How a Nanobody Meets a Helix and a Strand on TrmE

How does a protein hold on to a surface that is mostly greasy but has charges set into it? That is the problem here. The target is TrmE, a GTPase that takes part in tRNA modification, and the sequence shown may be only one domain of it. The site combines a helix, offering V88, L90, L92, L94 and L98 along with the charged D91 and K95, with a strand carrying R104 and I105 and the loop that follows it. A binder must cover the grease without leaving the charges unanswered.

The target's sequence is: MSDNDTIVAQATPPGRGGVGILRISGFKAREVAETVLGKLPKPRYADYLPFKDADGSVLDQGIALWFPGPNSFTGEDVLELQGHGGPVILDLLLKRILTIPGLRIARPGEFFRTRVS

The binder is a nanobody, a single antibody domain that usually makes contact through three loops, CDR1, CDR2 and CDR3. The starting sequence is: QVQLVESGGGLVQVGGSLRLSCVVSGSDFSTYFVGWYRQAPGKRREMVADIFVFGHTEYAGSVKGRFTISRDNAKKTSYLQMNNVKPEDTGVYYCRLRGPGDYWGQGTQVTVSS

Backbone model:
């Protein structure tokens, strides 16, 4: 396990049943934003944006939120992608994100353990 | 420690069927993509089938319509159902987990005979 890894996991916020949220935390969260969204969202501003596959096609569209460190949930840079696609769309987004070197799926509980105190 | 054990390989006649299993221990299997790969003598290891975290599947063109990948998260097991096998399906078949880490099994030999 590398301390430089950027992690991605599905997150479901309290009270938001049925909404697929991916949360990315770490050093390459900015690169994920640029790769998937084509830009870095304004900090803590809810942007409604297409989520793109490698060929430029739109996999989903939804809210993107950017939380630069250290004032974030994990203390690292955090990107949230709040789409409305089902399991297939979530799988395709995960595949897209995991093409970036240094990205991996979070281990159980890893997002909820402080990566920075 | 994550361990992957493939089984179910062996000799199968052209046009026949075979089912491979990959049993996983030491991990939360459900957070991994599972892939099946194969390698024939003198050739590069190639992807055969993938099954994603939430159940999406993808197949190499050469096996599409003949092979089916599946997973059973409760048993921490992936299956590759091989139908209508051809001589070019001969090789060592490996399962791969990608997710929180990246792990390979030891492989199981499949030999297609006429």
């Amino acid at each position: 396990m590398s301390d430089n890894d950027t992690i991605v996991a599905q997150a479901t916020p309290p009270g938001r049943g049925g909404v697929g949220i991916l949360r990315i935390s770490g050093f390459k969260a900015r690169e994920v934003a640029e790769t998937v969204l084509g830009k870095l969202p304004k900090p803590r501003y809810a942007d409604y944006l297409p989520f793109k596959d490698a060929d430029g096609s739109v996999l989903d569209q939804g809210i993107a939120l950017w939380f630069p460190g250290p004032n974030s949930f994990t203390g690292e840079d955090v990107l949230e992608l709040q789409g409305h696609g089902g399991p297939v769309i979530l799988d395709l987004l995960l595949k897209r994100i995991l093409t970036i070197p240094g990205l991996r799926i979070a281990r159980p509980g890893e997002f909820f353990r402080t990566r920075v105190s | 420690q994550v361990q992957l054990v493939e089984s179910g390989g062996g000799l199968v006649q052209v046009g026949g069927s075979l089912r491979l299993s990959c049993v996983v221990s030491g991990s939360d299997f459900s957070t991994y993509f599972v892939g099946w790969y194969r390698q024939a003598p003198g050739k590069r290891r190639e992807m055969v089938a993938d099954i994603f975290v939430f159940g999406h599947t993808e197949y190499a063109g050469s096996v599409k319509g003949r092979f089916t990948i599946s997973r059973d998260n409760a048993k921490k097991t992936s299956y590759l159902q091989m139908n209508n096998v051809k001589p070019e399906d001969t090789g060592v078949y490996y399962c791969r987990l990608r997710g929180p880490g990246d792990y390979w099994g030891q492989g199981t030999q499949v030999t297609v005979s006429s």

Residues are numbered sequentially along each chain as shown. The structures and the binding outcomes alike are computed, the latter from a structure prediction model's own confidence in the interface, and nothing here has been measured at the bench.

In the starting model, CDR2 lies over the helix. The binder's F54 covers Q10, P87, L90, D91 and L94 of the target, while E58 forms a salt bridge with K95. F33 in CDR1 sits against L94, K95, L98 and I105, and in CDR3 the backbone of G99 pairs with the backbone of I105.

Begin in CDR2 with G55Y. The old glycine has no side chain, and touches the target only through a backbone hydrogen bond to D91. How would you classify the effect on predicted affinity: enhancing, neutral or detrimental? Enhancing, by a plain margin, so Y55 is carried forward. The backbone bond to D91 remains, but the tyrosine ring gains no listed contact, and F33 and V53 each lose one, to I105 and L94. The contacts do not explain the gain.

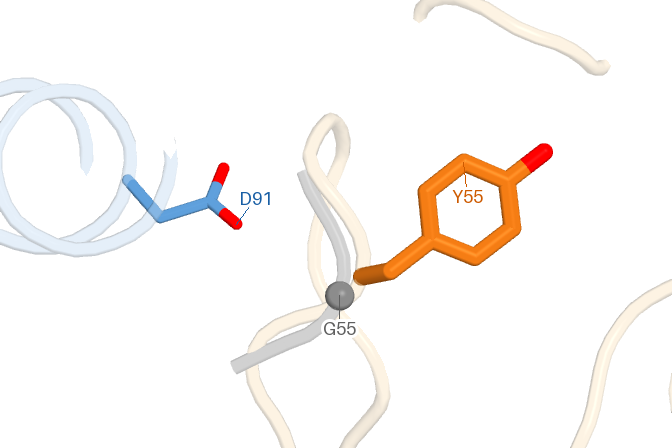
G55Y beside the target's D91, with the old side chain in gray, the new one in orange and the target in blue. Dashes in these pictures mark polar contacts in a single prediction; only those that persist from model to model count as bonds in the text.

Now CDR3. P100 rests on the target's I105, and the mutation is P100Y, a larger aromatic ring in place of a compact one. Is it an upgrade over the best design so far in predicted binding? No, it is a large downgrade, and P100 stays. The model does not settle on a placement for this mutant, so there are no new contacts to read. Perhaps the tyrosine is simply too big for the space that proline fills.

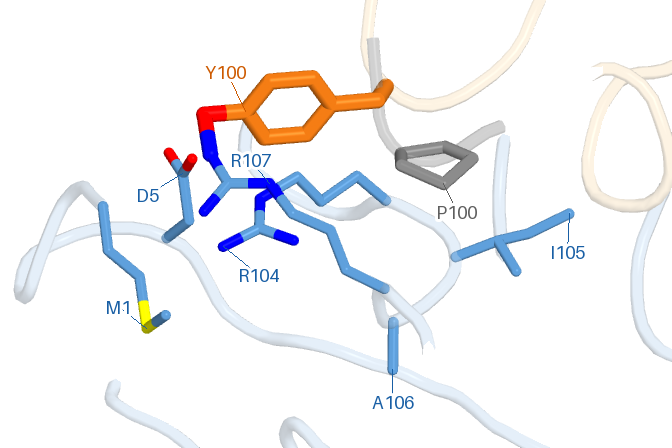
P100Y, shown with the target's M1, D5, R104, I105, A106 and R107.

One residue along is G101, which has no steady contact with the target. Compare the G101V mutant with the best design so far: which is predicted to bind more tightly? The best design so far, by a wide margin, so G101 is kept. V101 touches nothing either, but its neighbors shift. G99 loses its backbone bond to I105, and P100 leaves I105 for R104, while T31 picks up I105. A likely reading is that valine's added bulk disturbs the loop, so a residue can matter without touching the target.

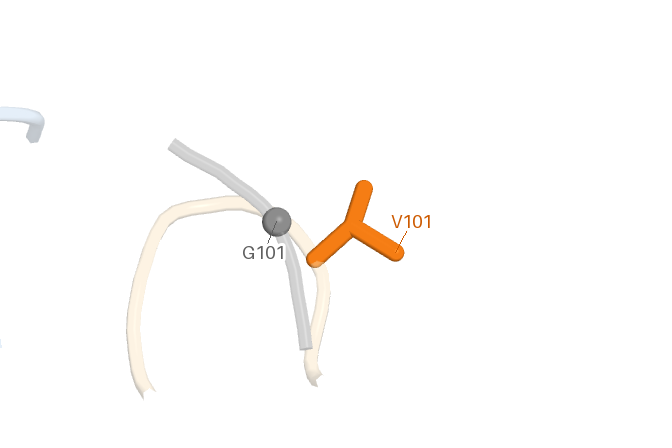
G101V, with the old binder laid onto the new pose and no target residue close enough to be drawn.

Back to CDR1, where F33 lies against L94, K95 and L98 of the helix. The mutation is F33H, which keeps a ring but a smaller and more polar one. What is the verdict? Detrimental, in the model's estimate, and heavily so; F33 remains. No trustworthy pose emerges, so the contacts cannot be compared. Histidine's polarity is a plausible cause, since much of what F33 touches is greasy.

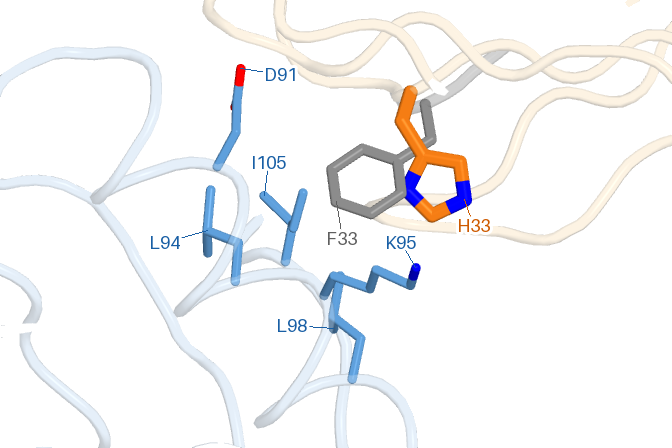
F33H, shown with the target's D91, L94, K95, L98 and I105.

Consider F52K in CDR2. The phenylalanine packs against D91 and K95, one acidic residue and one basic. Does lysine raise, lower or preserve predicted binding? It lowers it, by a large amount, and F52 stays. You might have hoped for a salt bridge with D91, but the model gives no reliable pose in which to look for one. The new positive charge would also sit near the target's K95, and like charges repel, which may be part of the trouble.

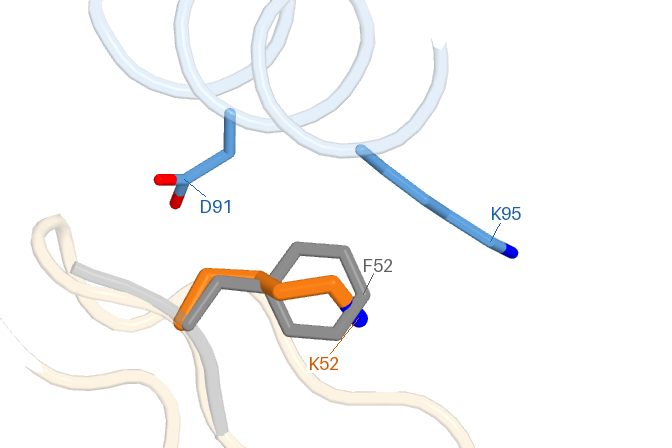
F52K near the target's D91 and K95, with the variant laid onto the earlier design's pose.

What about the tyrosine now at position 55? Its one listed contact is the backbone hydrogen bond to D91. Take Y55V, and classify its effect on predicted affinity. Neutral: the two come out about the same, and the best design so far keeps Y55. Valine holds the backbone bond and adds packing on P87 and V88, as a small greasy side chain can. Those extra contacts bring no visible gain, so this position seems to accept more than one kind of side chain.

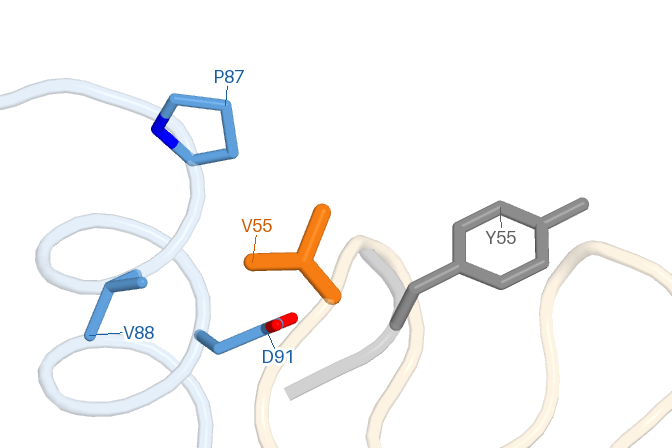
Y55V, shown with the target's P87, V88 and D91.

G99, in CDR3, pairs backbone to backbone with the target's I105. The mutation G99A adds a single methyl group. Is it an upgrade in predicted binding? No, it is a severe downgrade, and G99 is retained. The model loses any dependable pose. Since alanine is the smallest change available from glycine, the inference is that there is little spare room here for any side chain at all.

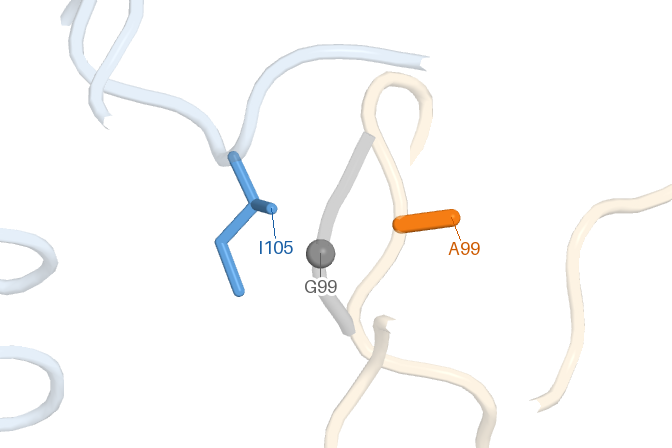
G99A beside the target's I105, with the variant laid onto the earlier design's pose.

V53 contacts the target through a backbone hydrogen bond to D91. Compare the V53R mutant with the best design so far: which does the model expect to bind more tightly? The best design so far does, by a plain margin rather than a huge one, and V53 stays. Yet R53 looks busy. It keeps the backbone bond, forms a salt bridge with D91 and hydrogen bonds to Q10. Around it, F33 reaches D91, F52 reaches L92, and the binder's D50 pairs with K95. Against that, F54 lets go of Q10 and L90, and Y55 loses its backbone bond to D91. Perhaps the new charge is paid for with the greasy packing next door.

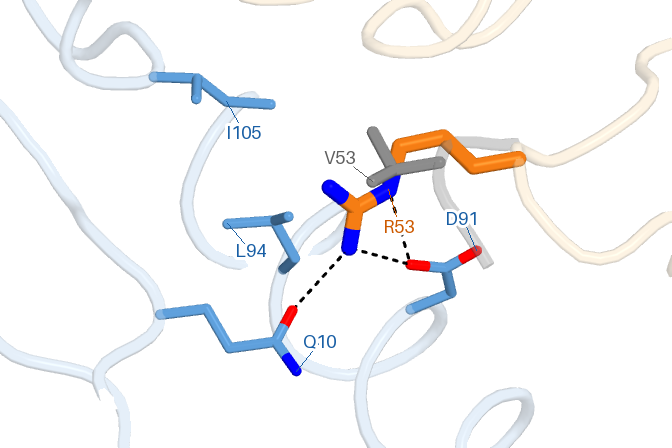
V53R, shown with the target's Q10, D91, L94 and I105.

F54 is the residue with the widest reach, packing on Q10, P87, L90, D91 and L94 while its backbone bonds to D91. Here is F54R. Verdict? Detrimental, by a wide margin in the prediction, so F54 is kept. Arginine does find partners, with a salt bridge to D91, a hydrogen bond to Q10 and packing on P87 and D91. Elsewhere D50 pairs with K95, F52 touches L92, and the backbone of P100 bonds to R107. But packing on L90 and L94 is gone, and so are the backbone bonds to D91 from positions 53, 54, 55 and 56. A charged side chain is a poor stand-in for a greasy ring, which probably accounts for some of the loss.

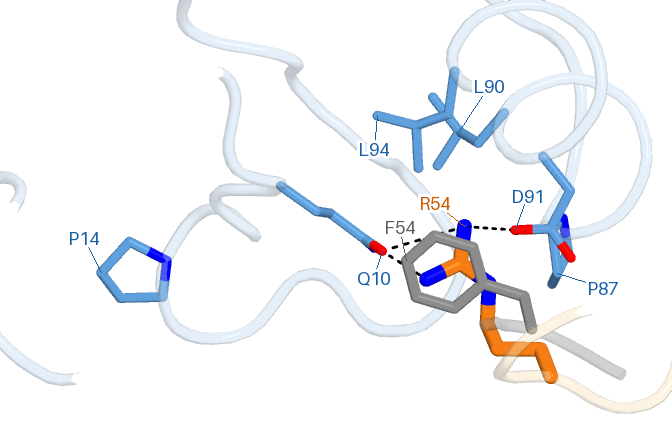
F54R, shown with the target's Q10, P14, P87, L90, D91 and L94.

Return to F33, set against L94, K95 and L98. Consider F33M, which is greasy and flexible but not aromatic. Does it raise, lower or preserve predicted binding? It lowers it greatly, and F33 stays. M33 holds only L98 and gives up L94 and K95, although E58 now packs on K95. Being greasy is apparently not enough here; the flat aromatic ring seems to matter too.

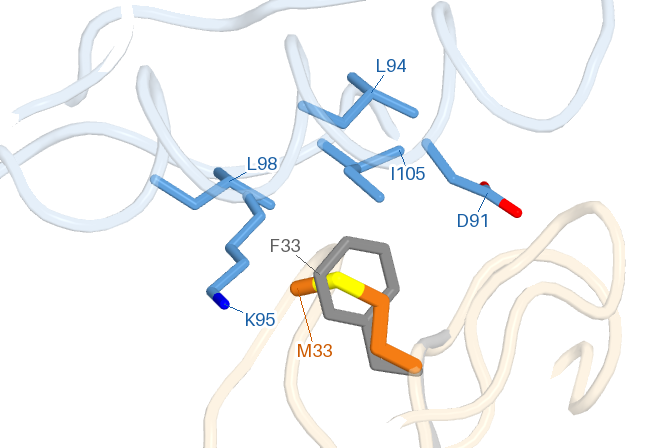
F33M, shown with the target's D91, L94, K95, L98 and I105.

Would a branched side chain do better in the same place, against the same three residues? The mutation is F33L. Enhancing, neutral or detrimental for predicted affinity? Detrimental, again by a large margin, with F33 unchanged. No pose is clear enough to show what L33 touches. Leucine is greasy but smaller than phenylalanine and has no ring, which is in keeping with the methionine result.

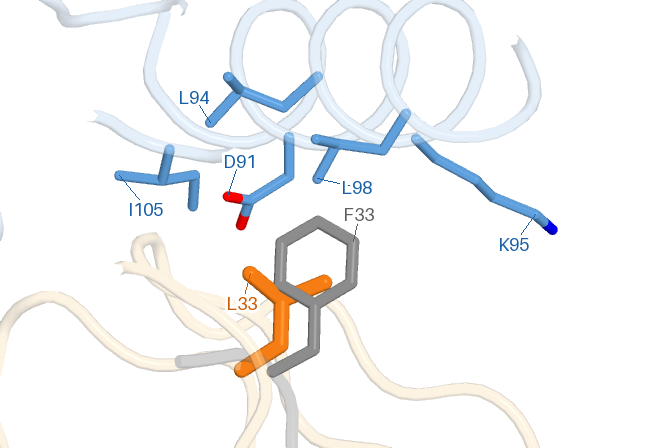
F33L, shown with the target's D91, L94, K95, L98 and I105.

R98 stands at the start of the CDR3 stretch that meets the target, but has no steady contact of its own. Is R98S, which trades a long charged side chain for a small polar one, an upgrade in predicted binding? No, it is a sideways move, and the best design so far keeps R98. S98 touches nothing steadily either, though F33 regains I105. With no contact to lose, a neutral result is unsurprising.

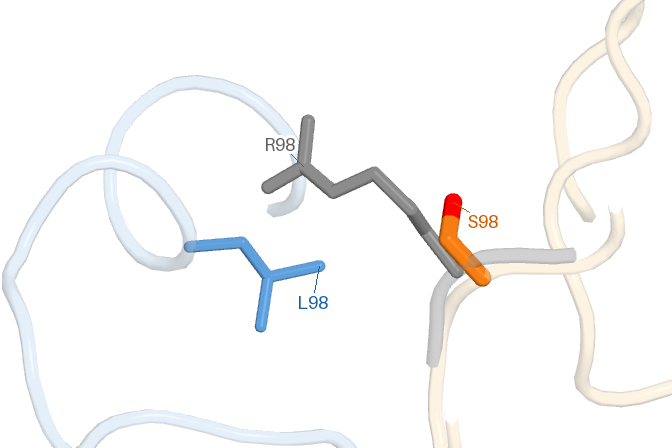
R98S, shown with the target's L98.

If F33 needs an aromatic ring, is a bigger one welcome? F33 still packs on L94, K95 and L98, and the mutation is F33W. Which is predicted to bind more tightly, this mutant or the best design so far? The best design so far, by far, so F33 holds its place. Oddly, W33 packs on the same three residues, so the contact list does not explain the loss. Tryptophan's larger size is a reasonable suspect, but no more than that.

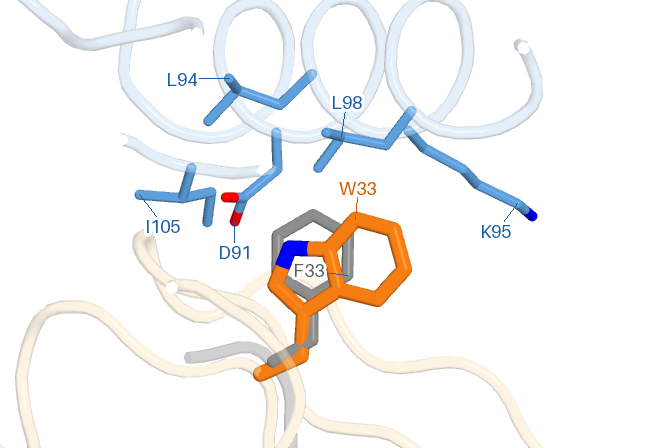
F33W, shown with the target's D91, L94, K95, L98 and I105.

Now take F54, with its packing on Q10, P87, L90, D91 and L94, and cut the side chain back to a methyl group: F54A. Verdict? Strongly detrimental, according to the prediction, and F54 stays. The model finds no convincing pose. Alanine brings no charge, so charge cannot be the whole story at this position; the loss of a large greasy surface is the likelier common thread.

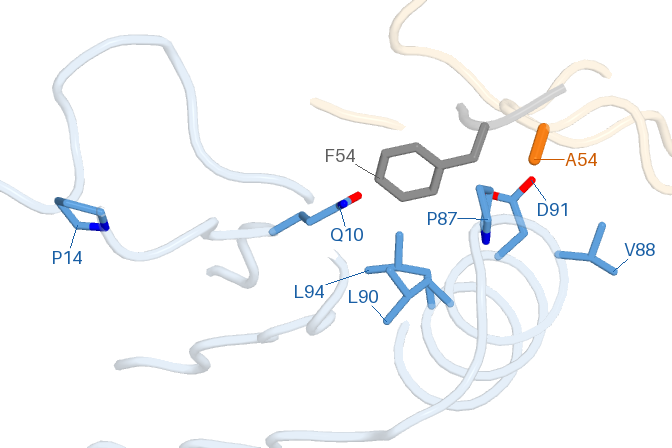
F54A, shown with the target's Q10, P14, P87, V88, L90, D91 and L94.

Consider F52M. The phenylalanine packs on D91 and K95, and methionine is uncharged, greasy and more flexible. Does it raise, lower or preserve predicted binding? It raises it, by a plain margin, and M52 joins Y55 in the best design so far. M52 still packs on D91 but no longer on K95, so the contacts alone do not account for the gain. It does suggest that position 52, unlike 33, has no need of an aromatic ring.

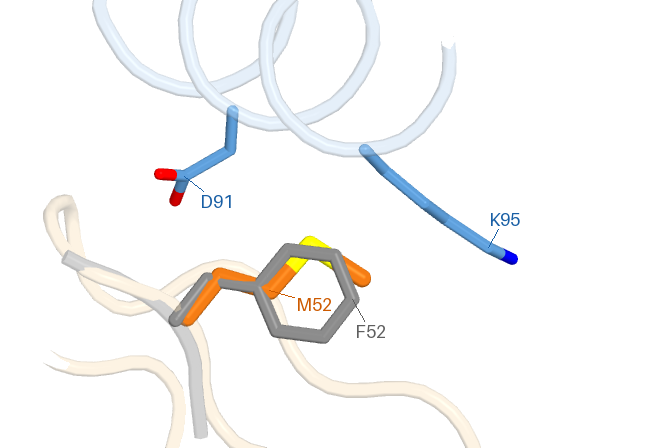
F52M, shown with the target's D91 and K95.

G99 still pairs its backbone with that of I105. The mutation this time is G99D, a larger side chain that also carries a negative charge. How does it classify for predicted affinity? Detrimental, by a large margin, and G99 is kept. Again there is no firm pose. Alanine has already failed here in the model without any charge, so added bulk is the simpler explanation, with the charge perhaps making matters worse.

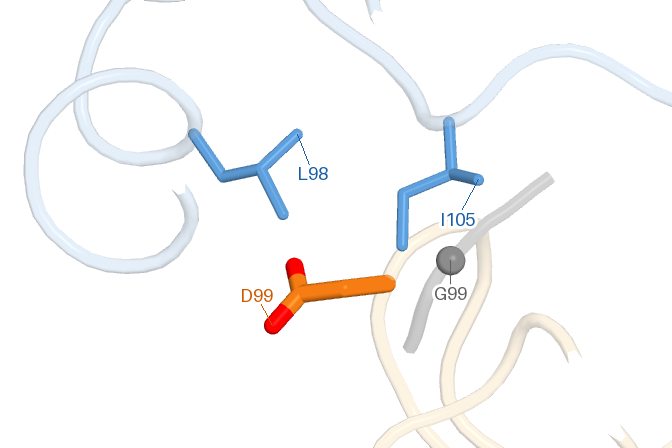
G99D, shown with the target's L98 and I105.

Does the change at 52 alter the answer at 54? With M52 in place, F54 packs on Q10, P87, L90 and D91, and its backbone bonds to D91. Try F54R again: is it an upgrade in predicted binding now? No, it is still a large downgrade, and F54 stays. This time R54 keeps more, including the packing on L90 and its own backbone bond, and adds the salt bridge to D91 and a hydrogen bond to Q10. D50 pairs with K95 as well. But the backbone bonds from 53, 55 and 56 to D91 disappear, and the new charge does not appear to make up for them.

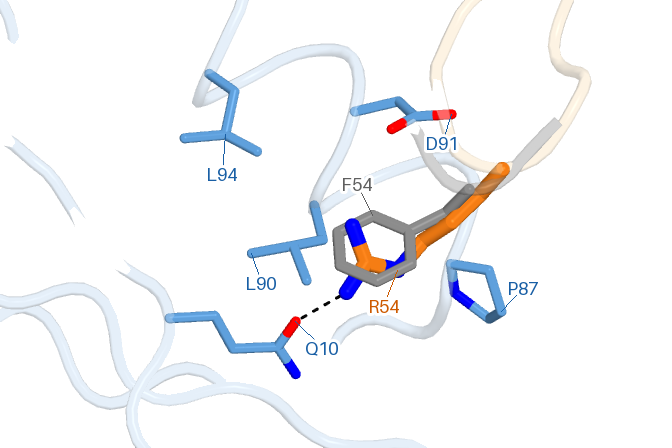
F54R in the design carrying M52, shown with the target's Q10, P87, L90, D91 and L94.

So the best design overall is the starting nanobody with two mutations, G55Y/F52M. It is predicted to be far better than the start, though confidence in its modelled interface is only moderate. Its sequence is: QVQLVESGGGLVQVGGSLRLSCVVSGSDFSTYFVGWYRQAPGKRREMVADIMVFYHTEYAGSVKGRFTISRDNAKKTSYLQMNNVKPEDTGVYYCRLRGPGDYWGQGTQVTVSS

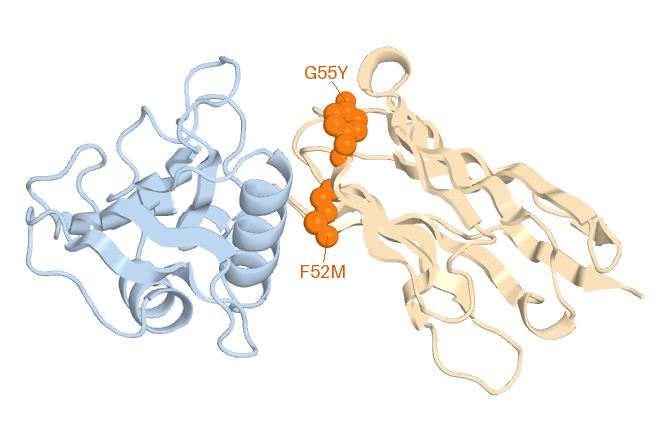
The whole final complex, with the target in pale blue, the binder in pale orange and the side chains that differ from the start as orange spheres.

What, then, does this target want from a binder? The predictions favor a phenylalanine at 33, against L94, K95 and L98; histidine, methionine, leucine and tryptophan all fare much worse. They favor a phenylalanine at 54, over the greasy part of the helix and Q10, where neither alanine nor arginine will serve. At 52 they favor an uncharged, flexible methionine over phenylalanine, and they disfavor lysine. At 55, tyrosine beats glycine and valine does about as well, for reasons the contacts leave open.

In CDR3 they favor glycine at 99, where the backbone meets I105, and avoiding bulk at 100 and 101, though only one replacement was tried at each of those two. Position 98 looks tolerant, at least of serine. D91 is met largely by CDR2's backbone, and arginines at 53 or 54 that reach for its charge cost more than they return in the model. E58's salt bridge with K95 looks sensible, but it was never tested by mutation, and neither were D28 and H56.